# Reading an antibody interface, edit by edit

Our target was the Rv2175c C-terminal domain-containing protein from Microvirga.

Target sequence: MRTEDIKADLLRRADGTLSASEAARMLGTDVVTLQELAAESVVIALPLPGGTAYPACQFEIGGMVAGLSEVLRSMPIRSPWMRLEWLVTPDPALGGASPIEALRQGNVTEVIQLARS

Starting antibody Fv, numbered sequentially along each chain: VH: QVQLVQSGAEVKKPGASVKVSCKASGYNFTSRNIEWVRQAPRQGLEWMGEIRVELNETRLNQKFKDRVTMTRDTSTSTVYMELSSLRSEDTAVYYCARLRFQGSEEYWGQGTLVTVSS VL: DIVMTQTPLSLSVTPGQPASISCRSSQSLVDIVGTNYLYWYLHKPGQPPQLLIYEASNRFSGVPDRFSGSGSGTDFTLKISRVEAEDVGVYYCMQGFSAPLTFGGGTKVEIK

Computed backbone of the complex, before any changes:
């Protein structure tokens, strides 16, 4: 009932999604390797009706946002949707920035420590 | 075909250490985490931790954190689990596994019996 | 750590009769989009654990359809519609929601 609204809001906060081929190009790799990275939980991949989609906020010119792979490796939670929710949700421990915003500001150590807790 | 082949059974005294190996084949060794699970007769199944093979990084069950070390050797496609300060309750069959998470198939090693007795 | 409580501790079942195993978690295992991170394993003597059910209700490849899983949140059930001799062993639930991964205490199933 509210599931589709939750997904839409999270994807909007994630700046939309990339296809597997688009995300692989952003990483300079192929789709098979990208799928292995997702299976190892070092990039978020979401099962959507049109196929597996990759939240766009994870990527910048040159690959993954700096520090993000380590953040994802440090998280105890395994649900990709809940990992995305955490990543894009403002946190008082980060001065009101979301974890992804804090990573883009260079606050990598702080975000990794928060992901471990 | 994916295989996980473990080292043979070990008999140890309390206070010693044991190092169990798990050789992987049939897939890209560094692309997947390896989990360690043990089965003790009175305690059942227990997750000990996982190693991210690419970076030699681990997440360990806090119950074992000071006693367990997990490492890997990419040249032989082998992971290792070392348990130190052994106690009689560590008597168990130790398994390495690639567990099913997002979209992957699940594979288990054959198990390694470690017996701790005085 | 998420505590997993299984009941009963053992079952003695007449061949061809149903069996039901309960698993309760100390925390919800359902995520914000409705996926339950609950797994059922069978551990037979001399073999590694065998995955039966993933995400509460999905049969793993090669698992007979007499095995079914149900439940959501904190309460889960494994049912065997007609127990066969090959089903003997210890059944475990496991949560994959959050590290550390934790198992229930096990349910031994025997044929009487």
């Amino acid at each position: 009932m509210r599931t589709e609204d939750i997904k839409a809001d999270l994807l909007r906060r994630a700046d939309g999604t990339l296809s597997a081929s688009e995300a692989a190009r952003m990483l300079g790799t192929d789709v098979v390797t990208l799928q292995e990275l997702a299976a190892e939980s070092v990039v978020i991949a979401l099962p959507l009706p049109g196929g597996t989609a990759y939240p766009a906020c994870q990527f910048e010119i040159g690959g993954m946002v700096a520090g993000l792979s380590e953040v994802l490796r440090s998280m105890p939670i395994r649900s990709p949707w809940m990992r995305l929710e955490w990543l894009v949700t403002p946190d008082p421990a980060l001065g009101g920035a979301s974890p992804i915003e804090a990573l883009r500001q260079g606050n990598v150590t702080e975000v990794i420590q928060l992901a471990r807790s | 075909q994916v295989q996980l082949v473990q080292s043979g059974a070990e008999v140890k005294k309390p206070g010693a250490s044991v190092k169990v190996s798990c050789k992987a084949s049939g897939y890209n060794f560094t692309s997947r985490n390896i989990e360690w699970v043990r089965q003790a007769p009175r305690q059942g199944l227990e997750w000990m931790g996982e190693i991210r093979v690419e970076l030699n990084e681990t997440r360990l069950n806090q119950k074992f954190k000071d006693r367990v070390t997990m490492t890997r050797d990419t040249s032989t496609s082998t992971v290792y689990m070392e348990l130190s300060s052994l106690r009689s309750e560590d008597t168990a069959v130790y398994y390495c596994a690639r567990l099913r998470f997002q979209g992957s198939e699940e594979y288990w090693g054959q198990g390694t019996l470690v017996t701790v007795s005085s | 750590d998420i505590v997993m409580t299984q009941t009963p501790l053992s079952l003695s079942v007449t061949p061809g009769q149903p069996a039901s195993i309960s698993c309760r978690s100390s925390q919800s295992l359902v995520d914000i989009v409705g996926t339950n991170y609950l797994y059922w394993y069978l551990h037979k003597p001399g073999q590694p654990p065998q995955l039966l059910i993933y995400e509460a209700s999905n049969r793993f490849s090669g698992v007979p359809d007499r095995f079914s899983g149900s439940g959501s949140g904190t309460d889960f059930t494994l049912k065997i519609s007609r127990v066969e001799a090959e089903d003997v062993g210890v059944y475990y639930c496991m949560q994959g929601f959050s590290a550390p991964l934790t198992f229930g205490g096990g349910t031994k199933v025997e044929i009487k």

Every structure and outcome here was predicted rather than measured, so real binding may differ.

## 1. Light-chain D31T

Relative to the starting design, our first parent, light-chain D31T was predicted to bind far worse. In CDR-L1, Asp31 had hydrogen-bonded to the target's Ser79 and rested against both that serine and Met82. With threonine, the complex could not be placed reliably, so we had no new contacts to read. Perhaps a neutral, branched side chain fitted this spot poorly. We kept the parent.

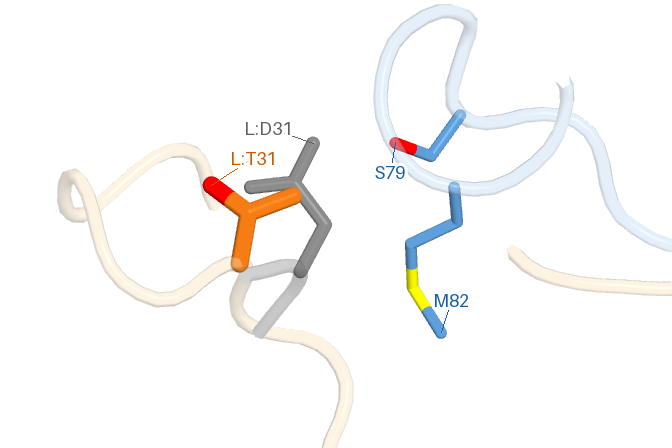
Light-chain D31T laid onto the parent's pose, with the old side chain gray, the new one orange, and target Ser79 and Met82 blue. Only one of the repeated predictions is pictured each time, with dashes for its possible hydrogen bonds; some don't hold up in repeat predictions, and the text doesn't count them.

## 2. Light-chain D31R

Compared with the parent, light-chain D31R produced much looser predicted binding. Again, no dependable arrangement emerged. Arginine reversed the charge and added length near the target loop carrying Arg78, so repulsion or crowding may have contributed. Aspartate stayed.

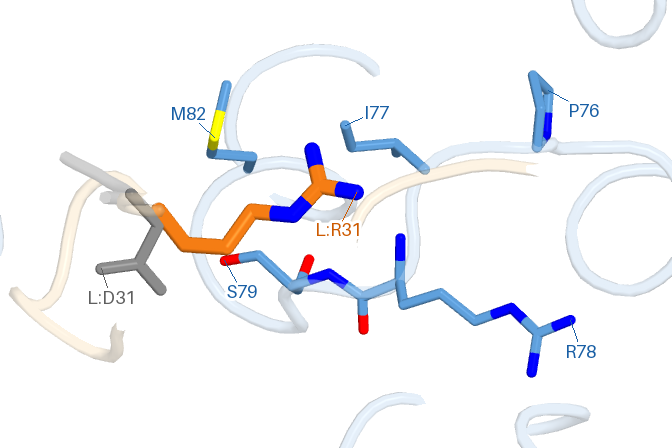
Light-chain D31R laid onto the parent's pose, beside target Pro76 through Ser79 and Met82.

## 3. Light-chain A99Y

The light-chain A99Y variant's computed affinity was far higher than the parent's. In CDR-L3, alanine had touched the target's Pro76 and shared a backbone hydrogen bond with it. Tyrosine preserved both contacts and also reached target Arg78, lying against it and hydrogen-bonding to it.

Nearby, the backbone of light-chain Gly96 gained a hydrogen bond to target Arg78, and light-chain Ser98 gained one to the backbone of target Pro76, while heavy-chain Glu50 lost its salt bridge to that arginine. A broad aromatic ring plausibly suited the proline and arginine surfaces. This variant became the parent.

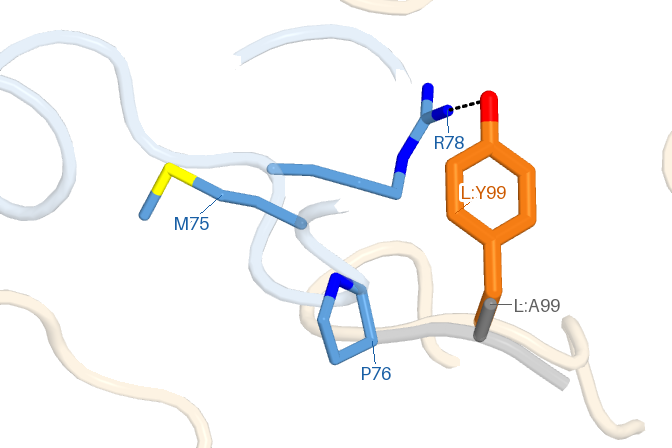
Light-chain A99Y with target Met75, Pro76 and Arg78.

## 4. Light-chain D31I

As a variant of the new parent, light-chain D31I was a much weaker predicted binder, and its position on the target was uncertain. Polar, positive and hydrophobic replacements had now all fared badly. That suggested a preference for aspartate's compact shape, its charge, or both, beside target Ser79 and Met82. We left this edit behind.

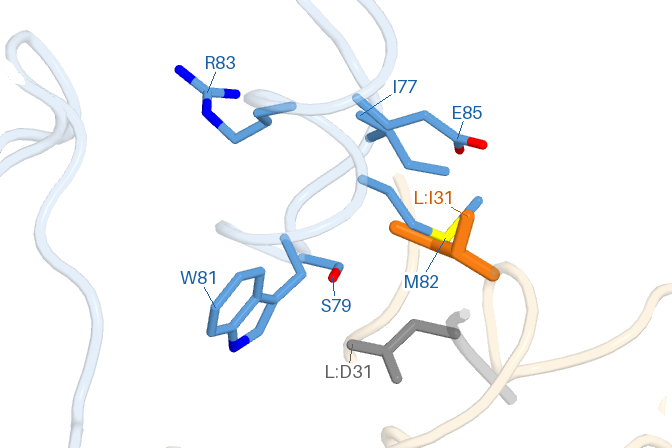
Light-chain D31I laid onto the parent's pose, near target Ser79, Trp81 and Met82.

## 5. Heavy-chain E54R

Next to the parent, the heavy-chain E54R variant was expected to bind better. In CDR-H2, glutamate had only grazed the target's Glu40, one acid beside another. Arginine formed a salt bridge with target Glu36, and the backbone at heavy-chain positions 53 through 55 now hydrogen-bonded to target Glu40, against which heavy-chain Leu55 also settled.

Taking a negative charge away from this acidic helix may have mattered as much as adding a positive one. We carried the edit forward.

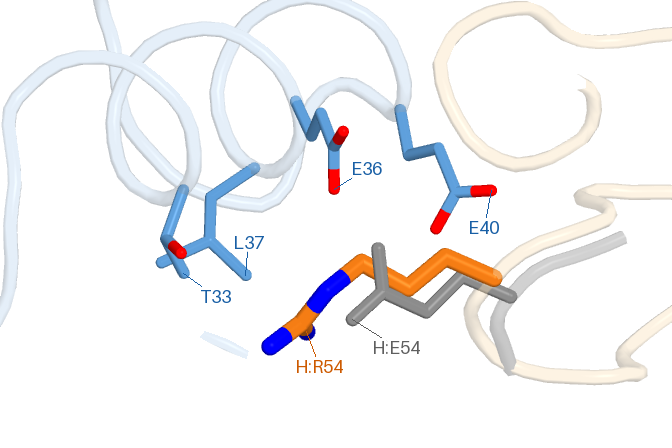
Heavy-chain E54R with target Thr33, Glu36, Leu37 and Glu40.

## 6. Light-chain Y37F

The sequence containing light-chain Y37F bound with essentially unchanged tightness in the prediction. This CDR-L1 tyrosine had leaned on the target's Ser79 and hydrogen-bonded to it. Phenylalanine kept the ring contact without the bond, so the hydroxyl appeared dispensable. The parent stood.

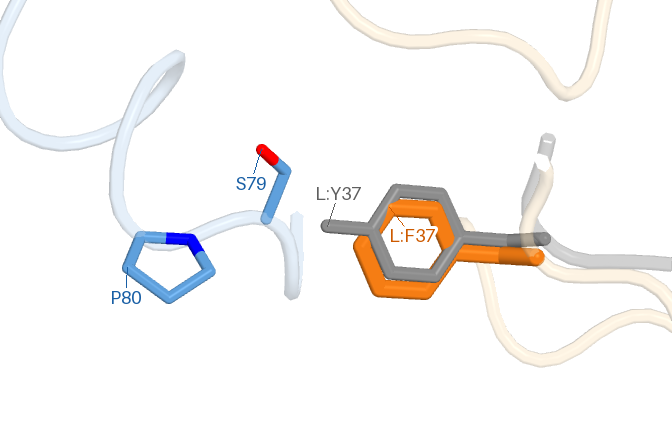
Light-chain Y37F with target Ser79 and Pro80.

## 7. Heavy-chain R32G/E50Q/V53P

Relative to the parent, heavy-chain R32G/E50Q/V53P was predicted to bind better. In CDR-H1, Arg32 had merely brushed target Ala39, whereas glycine offered a backbone hydrogen bond to target Glu40. In CDR-H2, Glu50 had skimmed target Arg78, and the Val53 backbone had bonded to target Glu40. Neither of their replacements held a lasting contact.

Now notice the neighbours. Heavy-chain Arg52 and Arg54 both gained salt bridges to target Glu40, and the former also met target Val42. In exchange, heavy-chain Arg54 gave up its backbone bond to Glu40 and its bridge to target Glu36, which also lost a hydrogen bond from heavy-chain Asn28. Glycine and proline may have reshaped the loops around the acidic helix, but we could not credit any single edit. All three entered the parent.

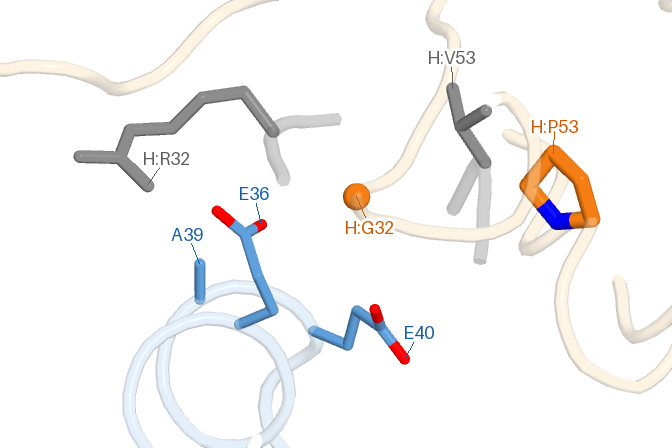
Heavy-chain R32G and V53P with target Glu36, Ala39 and Glu40.

## 8. Heavy-chain E57Q

Heavy-chain E57Q produced predicted binding roughly equivalent to the parent's. The CDR-H2 glutamate had lain against target Arg73 in a salt bridge, while glutamine scarcely reached it. Charge pairs can earn little once the cost of shedding water is paid, which may have applied here. We retained glutamate.

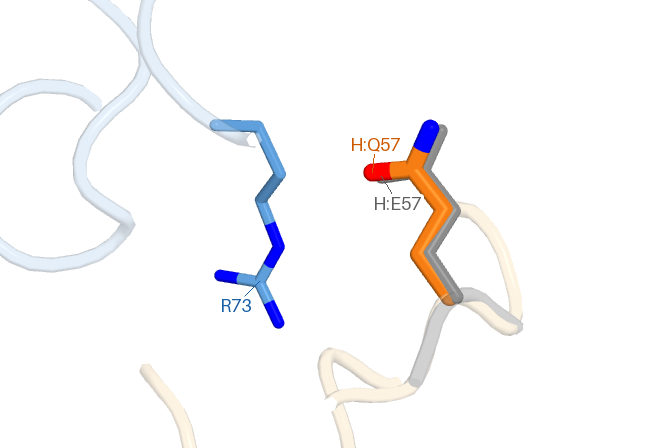
Heavy-chain E57Q with target Arg73.

## 9. Heavy-chain F101L

The heavy-chain F101L variant's modelled affinity was about the same as the parent's. In CDR-H3, phenylalanine had pressed against target Arg78, and leucine made only glancing contact. Meanwhile, light-chain Tyr99 recovered its hydrogen bond to that arginine, which was absent in this parent, and possibly compensated. The edit was not kept.

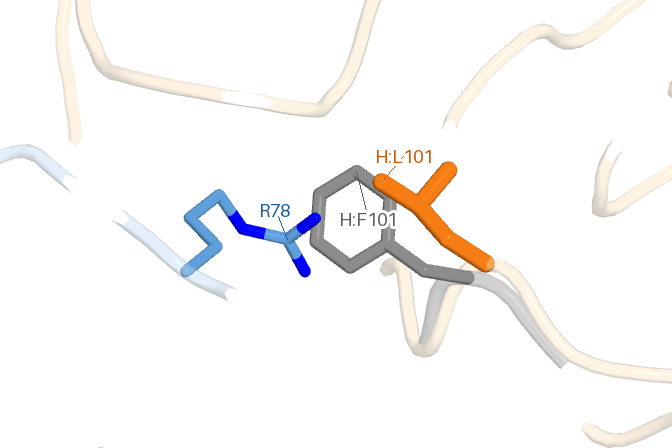
Heavy-chain F101L with target Arg78.

## 10. Light-chain I32V

As a variant of the parent, light-chain I32V was predicted to be a similarly effective binder. The CDR-L1 isoleucine had nestled among the target's Ile6, Trp81, Met82 and Glu85. The shorter valine lost Glu85 but kept the hydrophobic partners, which was apparently enough. Isoleucine remained.

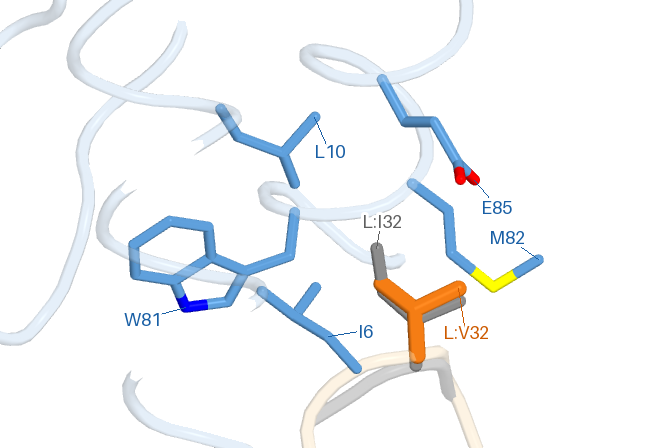
Light-chain I32V with target Ile6, Leu10, Trp81, Met82 and Glu85.

## 11. Light-chain S98E

Next to the parent, the light-chain S98E variant was computed to bind about equally well. In CDR-L3, serine had sat at the fringe of target Pro76 and Ile77, and glutamate added only a faint touch on Arg78. Heavy-chain Gln50 and Arg52 picked up contacts with target Arg73, without evident benefit. The edited side chain seemed peripheral, and the parent was unchanged.

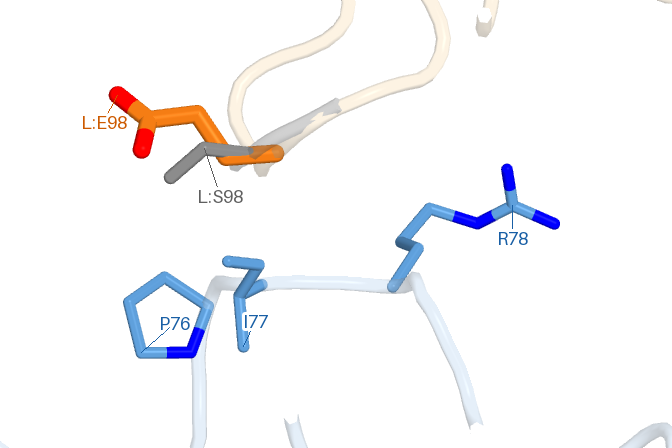
Light-chain S98E with target Pro76, Ile77 and Arg78.

## 12. Light-chain V33D

The sequence containing light-chain V33D was expected to bind about as tightly as the parent. This CDR-L1 valine had contacted the target's Thr3, Lys7 and Trp81. Aspartate held only the tryptophan, adding a hydrogen bond to it. Heavy-chain Gln50 and Arg52 again engaged target Arg73, while heavy-chain Arg59 drew close to its like charge.

Interestingly, light-chain Asp31 lost its hydrogen bond to target Ser79 and its contact with Met82. Those contacts alone therefore could not explain why position 31 had been so sensitive. We stayed with valine.

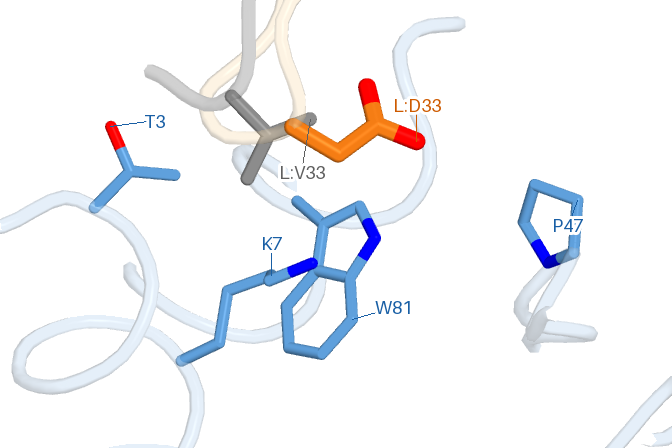
Light-chain V33D with target Thr3, Lys7, Pro47 and Trp81.

## 13. Heavy-chain R98P

Relative to the parent, heavy-chain R98P was predicted to bind about the same. Proline removed this CDR-H3 arginine's salt bridge to target Glu36 and supplied no stable contact. Heavy-chain Arg100 also let go of Glu36, and heavy-chain Gly32 lost its bond to target Glu40. However, heavy-chain Arg54 picked up a bridge to Glu36, suggesting that these arginines could cover for one another. The parent stood.

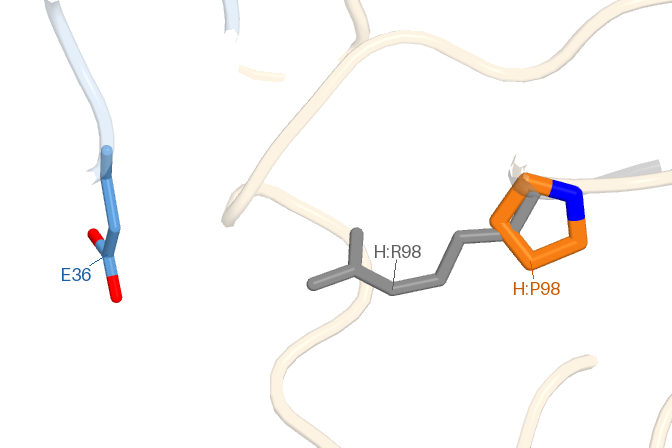
Heavy-chain R98P with target Glu36.

## 14. Heavy-chain R52M/R59L with light-chain V33Y

Heavy-chain R52M/R59L with light-chain V33Y produced far looser modelled binding than the parent. In CDR-H2, Met52 still touched target Glu40 and Val42 but lacked arginine's salt bridge. Heavy-chain Leu59 could not replace arginine's hydrogen bonds to the backbone of target Arg73 and Met75.

Light-chain Tyr33 kept target Lys7 and Trp81 and traded Thr3 for Pro47, bonding to its backbone, while light-chain Ile32 lost target Met82 and Glu85. Missing polar contacts, a displaced CDR-L1, or both could have been responsible. None of these edits went forward.

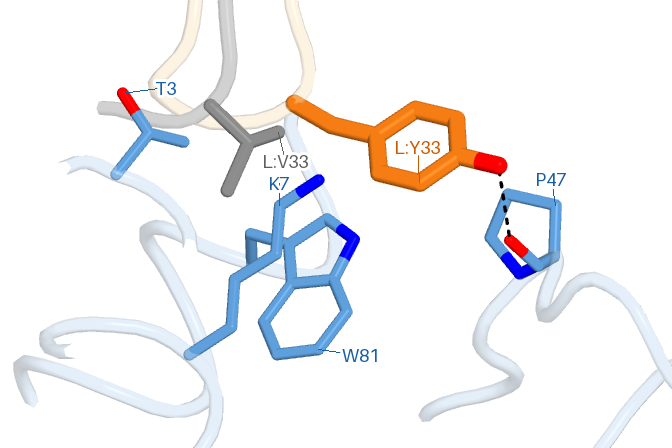
Light-chain V33Y with target Thr3, Lys7, Pro47 and Trp81.

## 15. Light-chain Y99L

The light-chain Y99L variant's predicted affinity was lower than the parent's. Leucine preserved the backbone bond to target Pro76 and still lay against Pro76 and Arg78, while heavy-chain Arg52 gained contact with target Arg73. So the contacts did not explain the decline. With both alanine and leucine trailing tyrosine, we could infer that its flat ring or polar tip suited this loop. Tyrosine stayed.

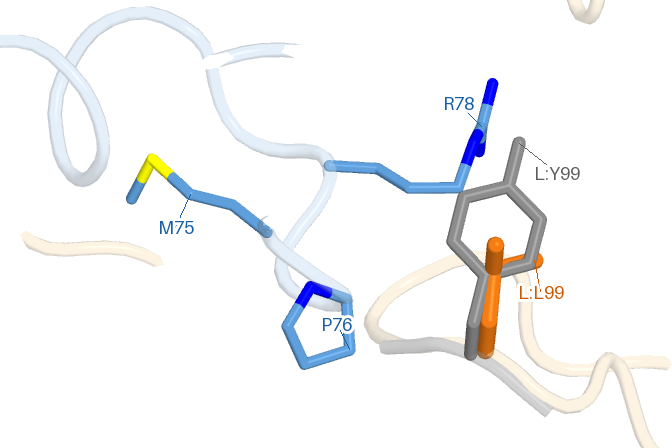
Light-chain Y99L with target Met75, Pro76 and Arg78.

## 16. Heavy-chain N33L/E57Q with light-chain Y37F

Heavy-chain N33L/E57Q with light-chain Y37F was computed to be about as effective a binder as the parent. In CDR-H1, Asn33 had hardly met target Ala39 and Glu40, whereas leucine settled against the latter. Heavy-chain Gln57 stayed on target Arg73, with a hydrogen bond replacing the salt bridge, and light-chain Phe37 remained on target Ser79. Those last two edits had each been neutral alone, so the leucine probably added little. We kept the parent.

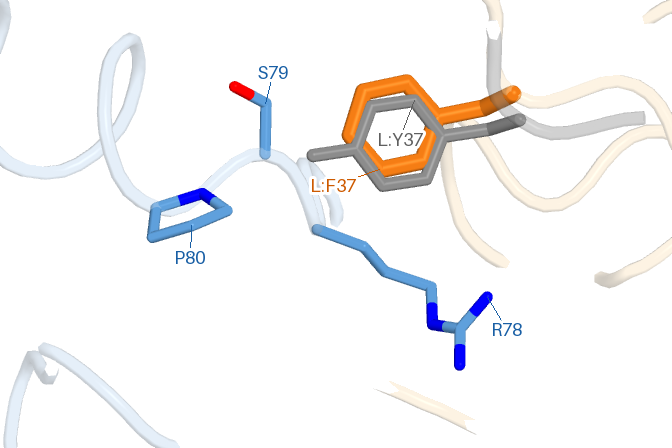
Light-chain Y37F with target Arg78, Ser79 and Pro80.

## 17. Heavy-chain R54N

Next to the parent, the heavy-chain R54N variant was predicted to bind about equally well. Arginine had stretched across target Leu37 and Glu40, forming a salt bridge with the latter, while asparagine made no persistent contact. This suggested that the earlier gain came largely from removing glutamate, although the surrounding loops had since changed. Arginine was retained.

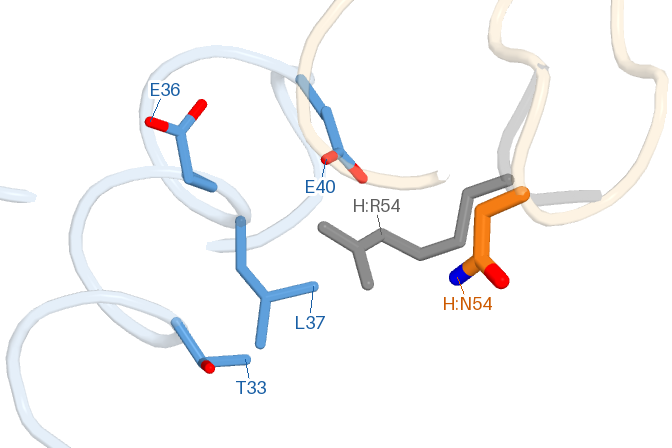
Heavy-chain R54N with target Thr33, Glu36, Leu37 and Glu40.

## What the predictions favored

The best design overall was variant 7, carrying light-chain A99Y and heavy-chain R32G/E50Q/V53P/E54R. It was predicted to bind far better than the start, with a confidently modelled interface.

Its sequence: VH: QVQLVQSGAEVKKPGASVKVSCKASGYNFTSGNIEWVRQAPRQGLEWMGQIRPRLNETRLNQKFKDRVTMTRDTSTSTVYMELSSLRSEDTAVYYCARLRFQGSEEYWGQGTLVTVSS VL: DIVMTQTPLSLSVTPGQPASISCRSSQSLVDIVGTNYLYWYLHKPGQPPQLLIYEASNRFSGVPDRFSGSGSGTDFTLKISRVEAEDVGVYYCMQGFSYPLTFGGGTKVEIK

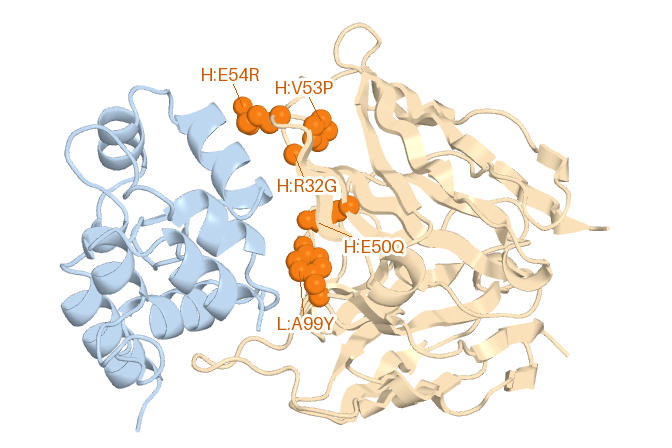
The whole final complex, with the target pale blue, the binder pale orange, and side chains that differ from the start as orange spheres.

So what did this target want? Along its Pro76 to Ser79 loop, the predictions favored tyrosine at light-chain 99 and aspartate at light-chain 31, supported by backbone hydrogen bonds from CDR-L3. On the adjoining hydrophobic patch, either isoleucine or valine served at light-chain 32.

Facing the target's Glu36 and Glu40, they favored heavy-chain loops offering backbone hydrogen bonds and arginines, with Gly32, Gln50 and Pro53 taken as a set and a positive or neutral polar side chain at 54. The individual salt bridges from heavy-chain 54, 57 and 98 appeared expendable.

The predictions argued against replacing light-chain Asp31, trading light-chain Tyr99 for a smaller aliphatic residue, or placing an acid at heavy-chain 54. They also disfavored making heavy-chain Arg52 and Arg59 hydrophobic while enlarging light-chain Val33, a warning that applied to the combination as a whole.